# Refining a minibinder against a molybdopterin synthase sulfur carrier

The target is the sulfur carrier subunit of molybdopterin synthase from a bacterium of the Terrabacteria group, a small protein that supplies sulfur for making the molybdenum cofactor.

Target sequence: MASRILKAVITHEMRPHRPMKIAIKLFAGLRDRAGTGDLSVELPEGATVRDAIEAAQHNAPKKWAAPTSLMAAVNNEYVEFTDTVADGDELALIPPVSGG

The starting binder is a helical protein of 84 residues: QEEPELSPEENAAIVEKLVEKNIELLREVVKESGFDENDARVRHLLDLGVRILEKAKRKGVSVERLERMGDSVISAFREELRRR

In silico complex, binder last:
Amino acid sequence: MASRILKAVITHEMRPHRPMKIAIKLFAGLRDRAGTGDLSVELPEGATVRDAIEAAQHNAPKKWAAPTSLMAAVNNEYVEFTDTVADGDELALIPPVSGG
Amino acid sequence: QEEPELSPEENAAIVEKLVEKNIELLREVVKESGFDENDARVRHLLDLGVRILEKAKRKGVSVERLERMGDSVISAFREELRRR
């Protein structure tokens, strides 16, 4: 109990909070639209894949829109936009095939 | 009376075959590209594609969804190999 309280005080003085770093890989047409195939974003603990996509849109050299059927994989494993990410994760974003 | 939609068993069986087919298509894309199969980028793309499709199968996605996912993976793979 006491050591947890002391640790919390020390953490407060160092400021909340060290953000997670997520590596973003943009594939195919997304790479062109964003102006890069690789980004790094910083997110607070508990952030989701959706949050990472929004950060990537903000940080990209060129403005790009995320299609609603955009596919995401964390560390090469398919995920949903509501799944959380962790520090050091690699998020791959793969655009849908245009219809026609 | 008829069956207008797939049972869970029928959906899973079709999804399994679609995953196998899409993995074969990914390997064909490598062949067509002329890249060495040991090229680091090729290996990373194959791993990404295979693992995406296998996890989607495990999560029980619909046949329709898997078809679109497979198309997206294959299309992205071709595009990435075209850049080099």
């Amino acid at each position: 109990m006491a050591s947890r309280i002391l640790k919390a005080v020390i953490t407060h003085e160092m400021r909340p909070h060290r953000p997670m770093k997520i590596a973003i890989k943009l594939f195919a047409g997304l790479r062109d639209r964003a102006g890069t195939g690789d980004l790094s974003v910083e997110l607070p603990e508990g952030a989701t894949v959706r949050d990472a996509i929004e950060a990537a849109q903000h940080n990209a050299p060129k403005k790009w829109a995320a299609p609603t059927s955009l596919m995401a994989a964390v560390n090469n494993e398919y995920v949903e936009f509501t799944d959380t990410v962790a520090d050091g994760d690699e998020l791959a974003l793969i655009p849908p095939v245009s219809g026609g | 009376q008829e069956e207008p939609e797939l049972s869970p068993e029928e959906n899973a069986a079709i999804v399994e075959k679609l995953v196998e087919k899409n993995i074969e298509l990914l390997r064909e894309v490598v062949k067509e590209s002329g890249f060495d199969e040991n090229d680091a980028r090729v290996r990373h793309l194959l791993d990404l594609g295979v693992r995406i499709l296998e996890k989607a199968k495990r999560k029980g996605v619909s046949v329709e969804r898997l078809e679109r996912m497979g198309d997206s993976v294959i299309s992205a793979f071709r595009e990435e190999l075209r850049r080099r």

The site spans the target's strand residues F27, M71, A73, A92 and I94, flanked by the N75–E80 loop and by helical R31 and D32. The binder meets it with its second and third helices. All structures and effects described here are computed, not measured. Each round changes the best design so far, called the reference, and is compared with it. Substitutions are always in the binder.

## 1. Positions 75 and 79

The substitutions are S to A at position 75 and E to D at position 79. S75 grazes target V97, while E79 rests on target A28, near the similarly charged D32.

The modelled interaction gets stronger, and this variant becomes the reference. Both residues keep their contacts, but D79 no longer crowds target D32. Binder A76 gains target F27, while binder E80 loses a hydrogen bond to the target's A28 backbone. Less repulsion may contribute, as may alanine's preference for helices.

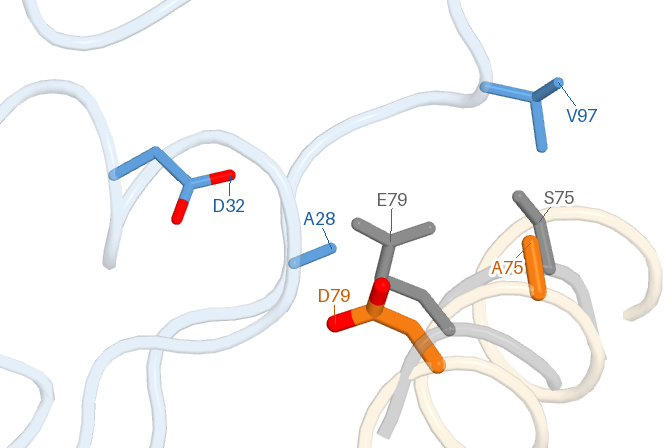
Binder E79D and S75A near target A28, D32 and V97, with old side chains gray, new ones orange and target residues blue. Each close-up shows one of several predicted models, with close polar atoms joined by dashes; some don't hold up in repeat predictions, and the text doesn't count them.

## 2. Positions 48, 58 and 71

This round changes L to Y at position 48, R to H at 58 and D to S at 71. L48 nestles against target F27, N76 and A92; the other two only brush target E77 and V97, respectively.

The variant is predicted to bind much more weakly and is dropped. No reliable bound arrangement emerges. Tyrosine is the main suspect, since its rigid ring may not fit the leucine's space.

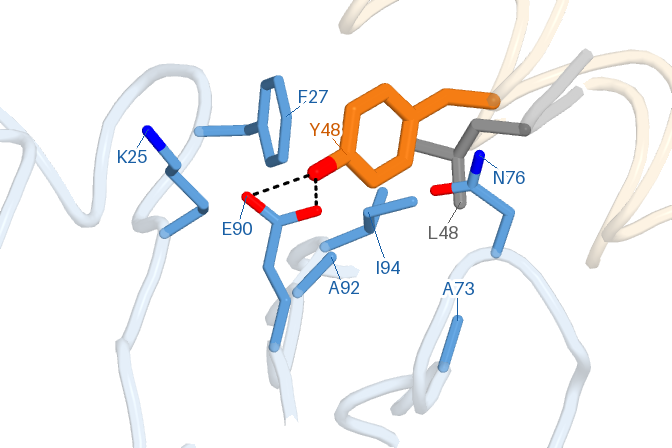
Binder L48Y with target F27, N76, A92 and I94.

## 3. Positions 13, 47 and 48

Here A becomes R at position 13, D becomes T at 47 and L becomes M at 48. A13 lies outside the interface, D47 hydrogen-bonds to target N76, and L48 contacts target F27, N76 and A92.

The set is predicted to be harmless but brings no gain, so the reference stays. R13 remains uninvolved, T47 only skims target N76, and M48 keeps F27 and N76 without A92. Binder R51 adds packing against target E77, which may offset the losses.

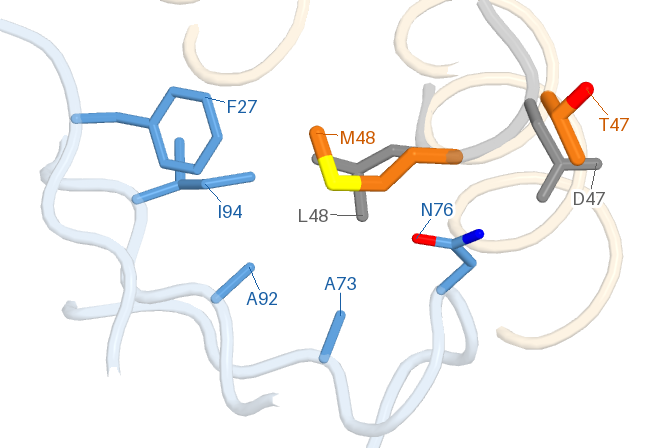
Binder L48M and D47T beside target F27, N76 and A92.

## 4. Positions 48, 51 and 73

The substitutions are L to Y at position 48, R to M at 51 and V to A at 73. L48 sits against target F27, N76 and A92. R51 contacts target N76 and forms a salt bridge with target E77, and V73 grazes target M71.

Affinity is expected to fall sharply, and the variant is discarded. Its placement is too uncertain to read contacts from. Y48 again comes under suspicion, but methionine also cannot replace the arginine's salt bridge.

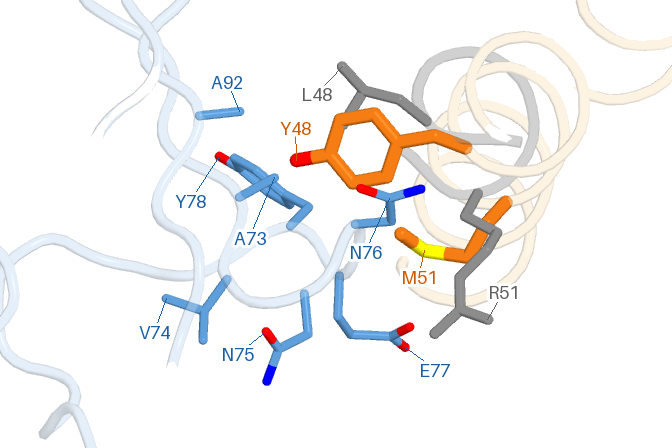
Binder L48Y and R51M, laid onto the earlier design's pose, near target N76, E77 and A92.

## 5. Positions 75, 76 and 80

This round makes A to S at position 75, A to M at 76 and E to L at 80. A75 brushes target V97. Binder A76 and E80 both touch target F27, and that glutamate also pairs with target K25 and R31.

These changes are predicted to be very harmful and are not kept. The complex has no dependable geometry. Leucine would leave two positive target residues without their partner, and methionine may be too large where alanine already reaches the ring.

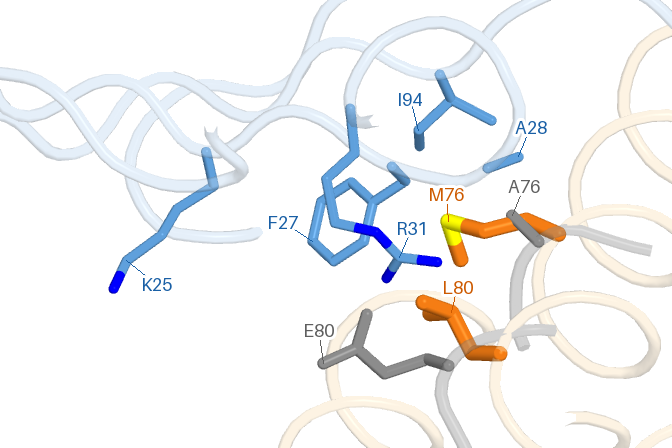
Binder E80L and A76M facing target K25, F27 and R31.

## 6. Positions 51, 55 and 69

Next come R to Y at position 51, K to L at 55 and M to I at 69. R51 engages target N76 and E77. K55 lies along target E77 and Y78, hydrogen-bonding to the latter's backbone, and M69 contacts target M71 and Y78.

The modelled interaction gets far weaker, leaving the reference in place. No convincing complex forms. A plausible cause is the removal of two positive hydrogen-bond donors facing an acidic loop.

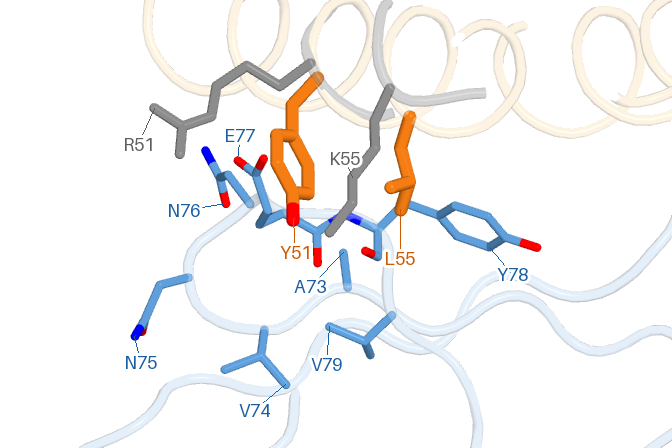
Binder R51Y and K55L, laid onto the earlier design's pose, beside target N76, E77 and Y78.

## 7. Positions 3, 48 and 65

The substitutions are E to L at position 3, L to M at 48 and R to K at 65. E3 has no lasting target contact, L48 touches target F27, N76 and A92, and R65 hydrogen-bonds to target Y78.

Together they are expected to enhance affinity, and all three enter the reference. L3 stays uninvolved, and M48 contacts target F27 and N76. K65 keeps the hydrogen bond and adds a salt bridge to target E80, while binder S72 loses a hydrogen bond to the target's V97 backbone. The new charge pair may help, though no variant tests it alone.

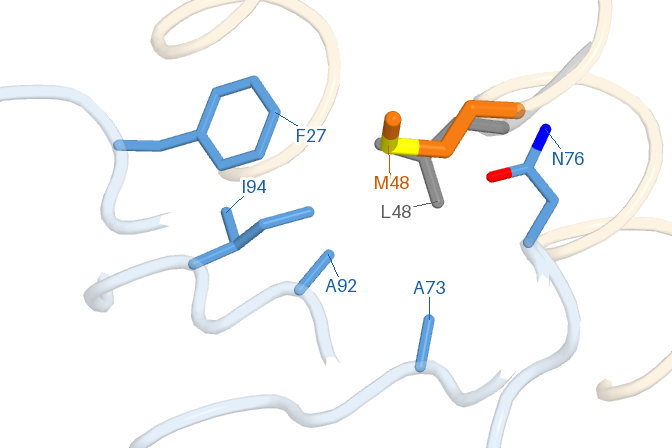
Binder L48M among target F27, N76, A92 and I94.

## 8. Positions 44, 69 and 80

Here H changes to T at position 44, M to I at 69 and E to Q at 80. H44 skims target N76, and M69 rests on target M71 and Y78. Binder E80 touches target F27 and pairs with R31.

Predicted binding is much weaker, so none is retained. T44 loses contact, whereas I69 keeps both partners. Q80 offers only a hydrogen bond to target R31. Binder D47 loses its bond to target N76, though binder A56 gains target Y78. Neutralizing position 80 is a likely cost, consistent with round 5.

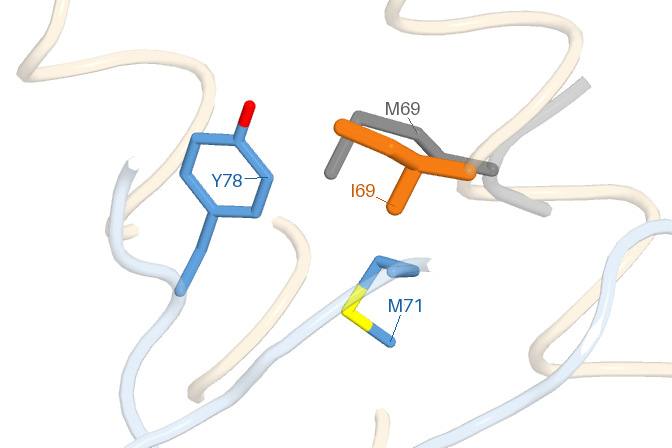
Binder M69I next to target M71 and Y78.

## 9. Positions 30, 41 and 73

This round changes V to M at position 30, R to L at 41 and V to I at 73. Only V73 has a steady partner, target M71.

The variant is predicted to bind more tightly and takes over as the reference. M30 and L41 remain outside the interface, and I73 still meets target M71. Binder I52 gains target Y78, and binder F77 gains target F27 and I94. The larger isoleucine may settle its neighbors against the hydrophobic patch, though the other substitutions could act through the binder's fold.

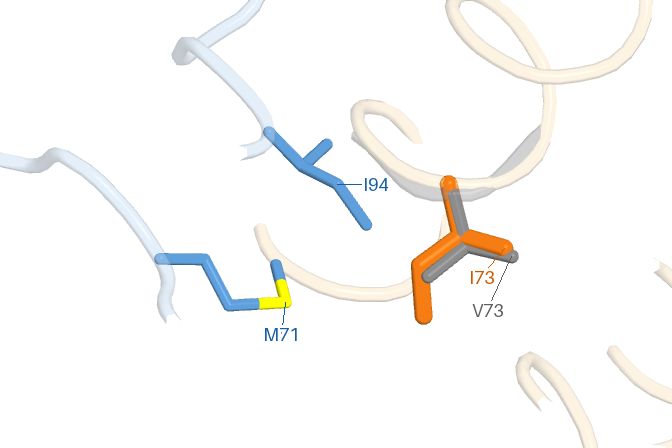
Binder V73I with target M71 and I94.

## 10. Positions 45 and 71

The substitutions are L to M at position 45 and D to L at 71. L45 leans on target F27, and D71 grazes target V97.

The pair is predicted to be strongly harmful and is set aside. Both new residues keep those contacts, but binder F77 loses target I94 and binder E80 loses its salt bridge to target K25. Packing around F27 may have shifted; the contacts do not fully explain so large a drop.

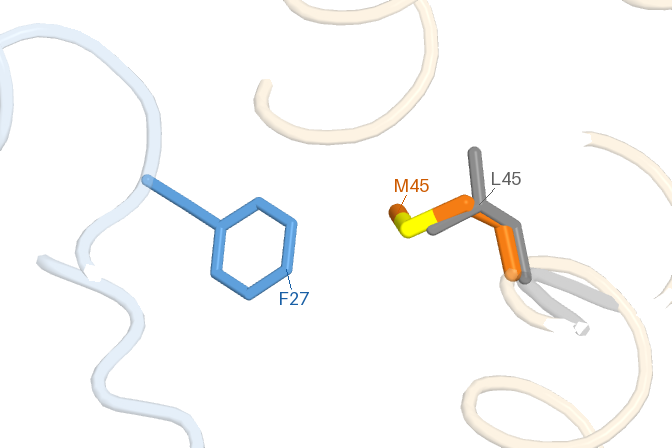
Binder L45M against target F27.

## 11. Positions 51, 79 and 80

Here R becomes K at position 51, D becomes E at 79 and E becomes D at 80. R51 engages target N76 and E77, and D79 touches target A28. Binder E80 contacts target F27 and bridges K25 and R31.

Although every charge is preserved, the changes are expected to reduce affinity greatly, and the reference stands. E79 keeps target A28, but K51 loses the salt bridge to target E77, and D80 loses target K25. Binder K55 also gives up its backbone hydrogen bond, and binder A76 leaves target F27. The shorter side chains at 51 and 80 probably lack the necessary reach.

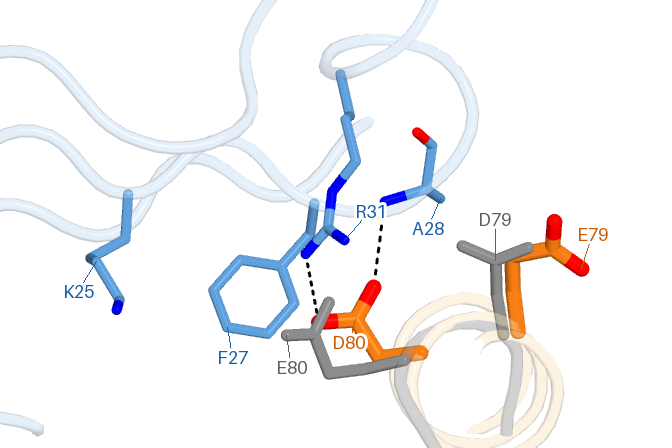
Binder E80D and D79E near target K25, F27, A28 and R31.

## 12. Positions 55, 58 and 77

This round makes K to Y at position 55, R to S at 58 and F to L at 77. K55 pairs with target E77 and holds target Y78 by both backbone and side chain. R58 has no steady partner, and binder F77 covers target F27 and I94.

The modelled interaction weakens severely, and the variant is dropped. Y55 keeps only the packing against target Y78, while S58 and L77 make no lasting contact. Binder I52, K59 and A76 lose target M71, Y78 and F27, respectively. Losing polar anchoring and aromatic packing together probably loosens both helices.

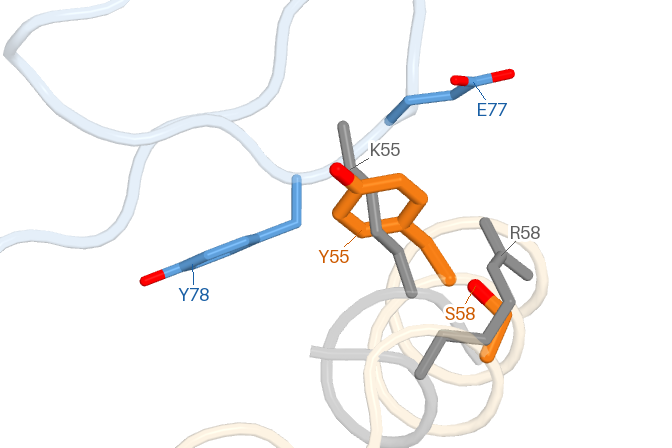
Binder K55Y and R58S beside target E77 and Y78.

## 13. Positions 71 and 72

The substitutions are D to Q at position 71 and S to D at 72. D71 brushes target V97, and S72 lightly touches target M71 and I94 through V97.

Predicted affinity is essentially unchanged, so the reference remains. Q71 still only grazes target V97. D72 settles against target P96 and hydrogen-bonds to the V97 backbone. The cost of partly burying a charge may cancel this gain.

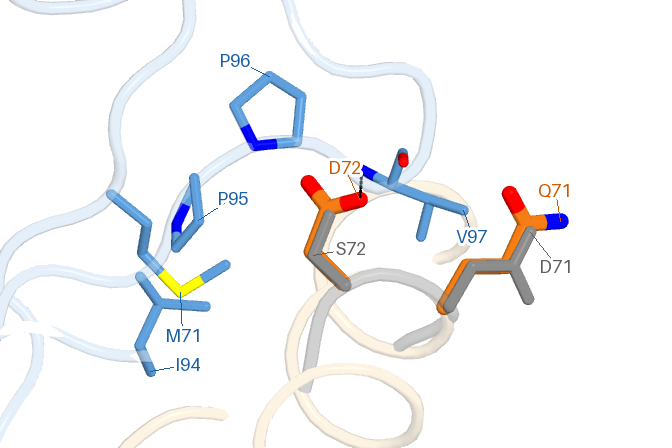
Binder S72D and D71Q near target M71, I94, P96 and V97.

## 14. Positions 47, 56 and 80

Next are D to S at position 47, A to V at 56 and E to R at 80. D47 hydrogen-bonds to target N76, and A56 skims target Y78. Binder E80 touches target F27 and pairs with K25 and R31.

This variant is predicted to bind far more weakly and is not adopted. It cannot be placed reliably on the target. Arginine at 80 would face two positive residues, likely turning attraction into repulsion.

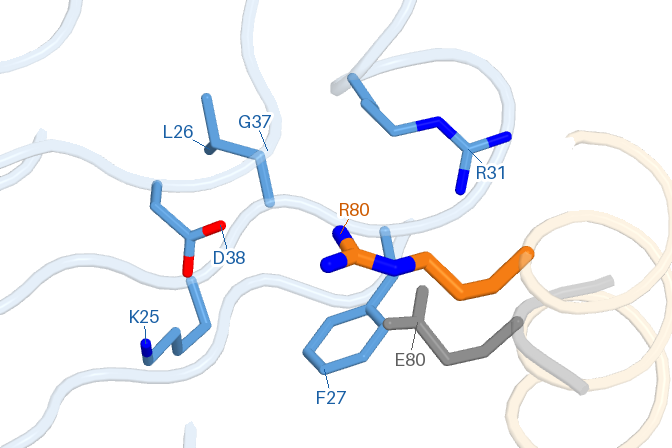
Binder E80R facing target K25, F27 and R31.

## 15. Positions 48, 71 and 83

Here M changes to Q at position 48, D to V at 71 and R to K at 83. M48 contacts target F27, N76 and A92, and D71 brushes target V97. R83 lies against the similarly charged target R31 and forms a salt bridge with D32.

A large loss of affinity is expected, so the reference holds. The bound arrangement is uncertain. Glutamine's polar amide may suit the largely hydrophobic recess poorly, although the other substitutions could contribute.

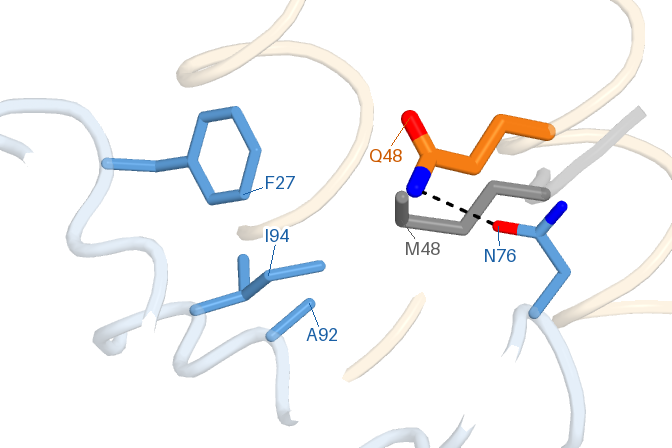
Binder M48Q among target F27, N76, A92 and I94.

## 16. Positions 44, 55 and 69

The substitutions are H to T at position 44, K to I at 55 and M to E at 69. H44 grazes target N76 and E90, K55 anchors to target E77 and Y78, and M69 lies against target M71 and Y78.

The combination is predicted to be highly harmful and is discarded. No trustworthy complex results. Isoleucine cannot make lysine's polar bonds, and glutamate would put a charge on a hydrophobic surface; either could be responsible.

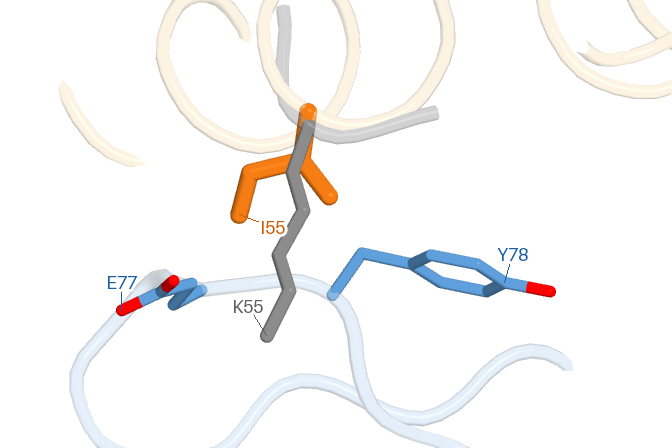
Binder K55I, laid onto the earlier design's pose, with target E77 and Y78.

## 17. Positions 39 and 72

This round changes D to S at position 39 and S to D at 72. D39 sits in a loop without a steady partner, and S72 lightly touches target M71 and I94 through V97.

The modelled interaction holds level, and the reference is kept. S39 stays uninvolved, while D72 again meets target P96 and the V97 backbone. As in round 13, the added hydrogen bond seems to bring no net benefit.

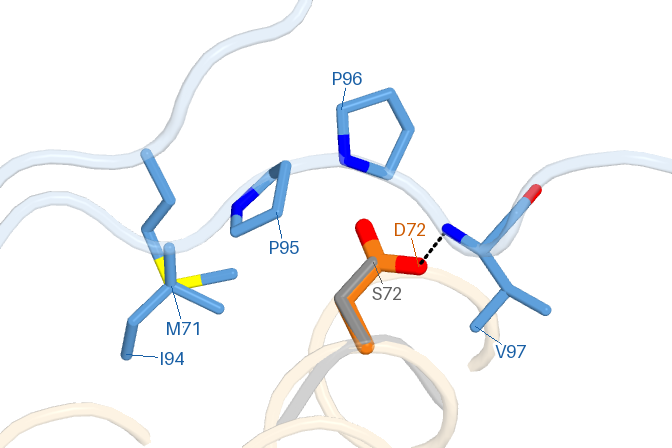
Binder S72D beside target M71, I94, P96 and V97.

## What the predictions favor

The best design is the reference from round 9, which has a confidently modelled interface and is predicted to bind far more tightly than the starting binder. It carries the substitutions of rounds 1, 7 and 9.

Final sequence: QELPELSPEENAAIVEKLVEKNIELLREVMKESGFDENDALVRHLLDMGVRILEKAKRKGVSVEKLERMGDSIIAAFRDELRRR

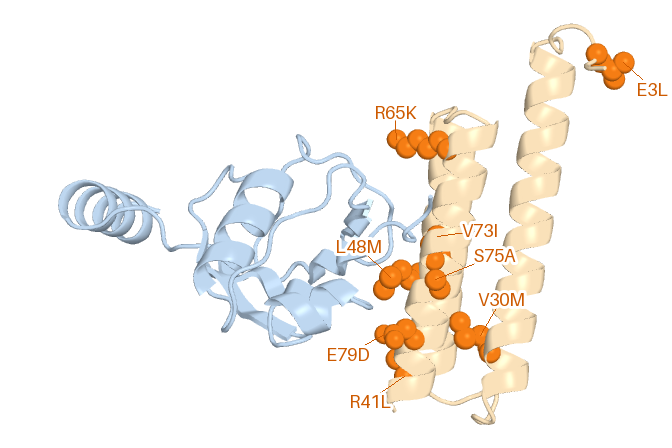
The final complex, with the target pale blue, the binder pale orange and side chains that differ from the start as orange spheres.

Because substitutions came in groups, preferences at single positions are inferences. The predictions favor a closely fitted hydrophobic center. Binder L45, M48, A76 and F77 surround target F27, while binder I52, M69 and I73 cover target M71. Position 48 accepts leucine or methionine, and 76 appears suited to a small side chain.

Around that center, they favor charges with the right sign and reach. Binder E80 spans target K25 and R31, and every variant that replaces it fares much worse in the models. The same holds for binder R51 and K55, which pair with target E77. Binder K65 hydrogen-bonds to target Y78, though its salt bridge from round 7 is absent in the final model. Binder R83 pairs with target D32, and the short D79 sits against target A28. Binder positions 47 and 72 tolerate at least some polar alternatives.

The predictions argue against tyrosine or glutamine at 48, a charge at 69, loss of the aromatic ring at 77, and shortening, neutralizing or reversing the charged side chains at 51, 55 and 80.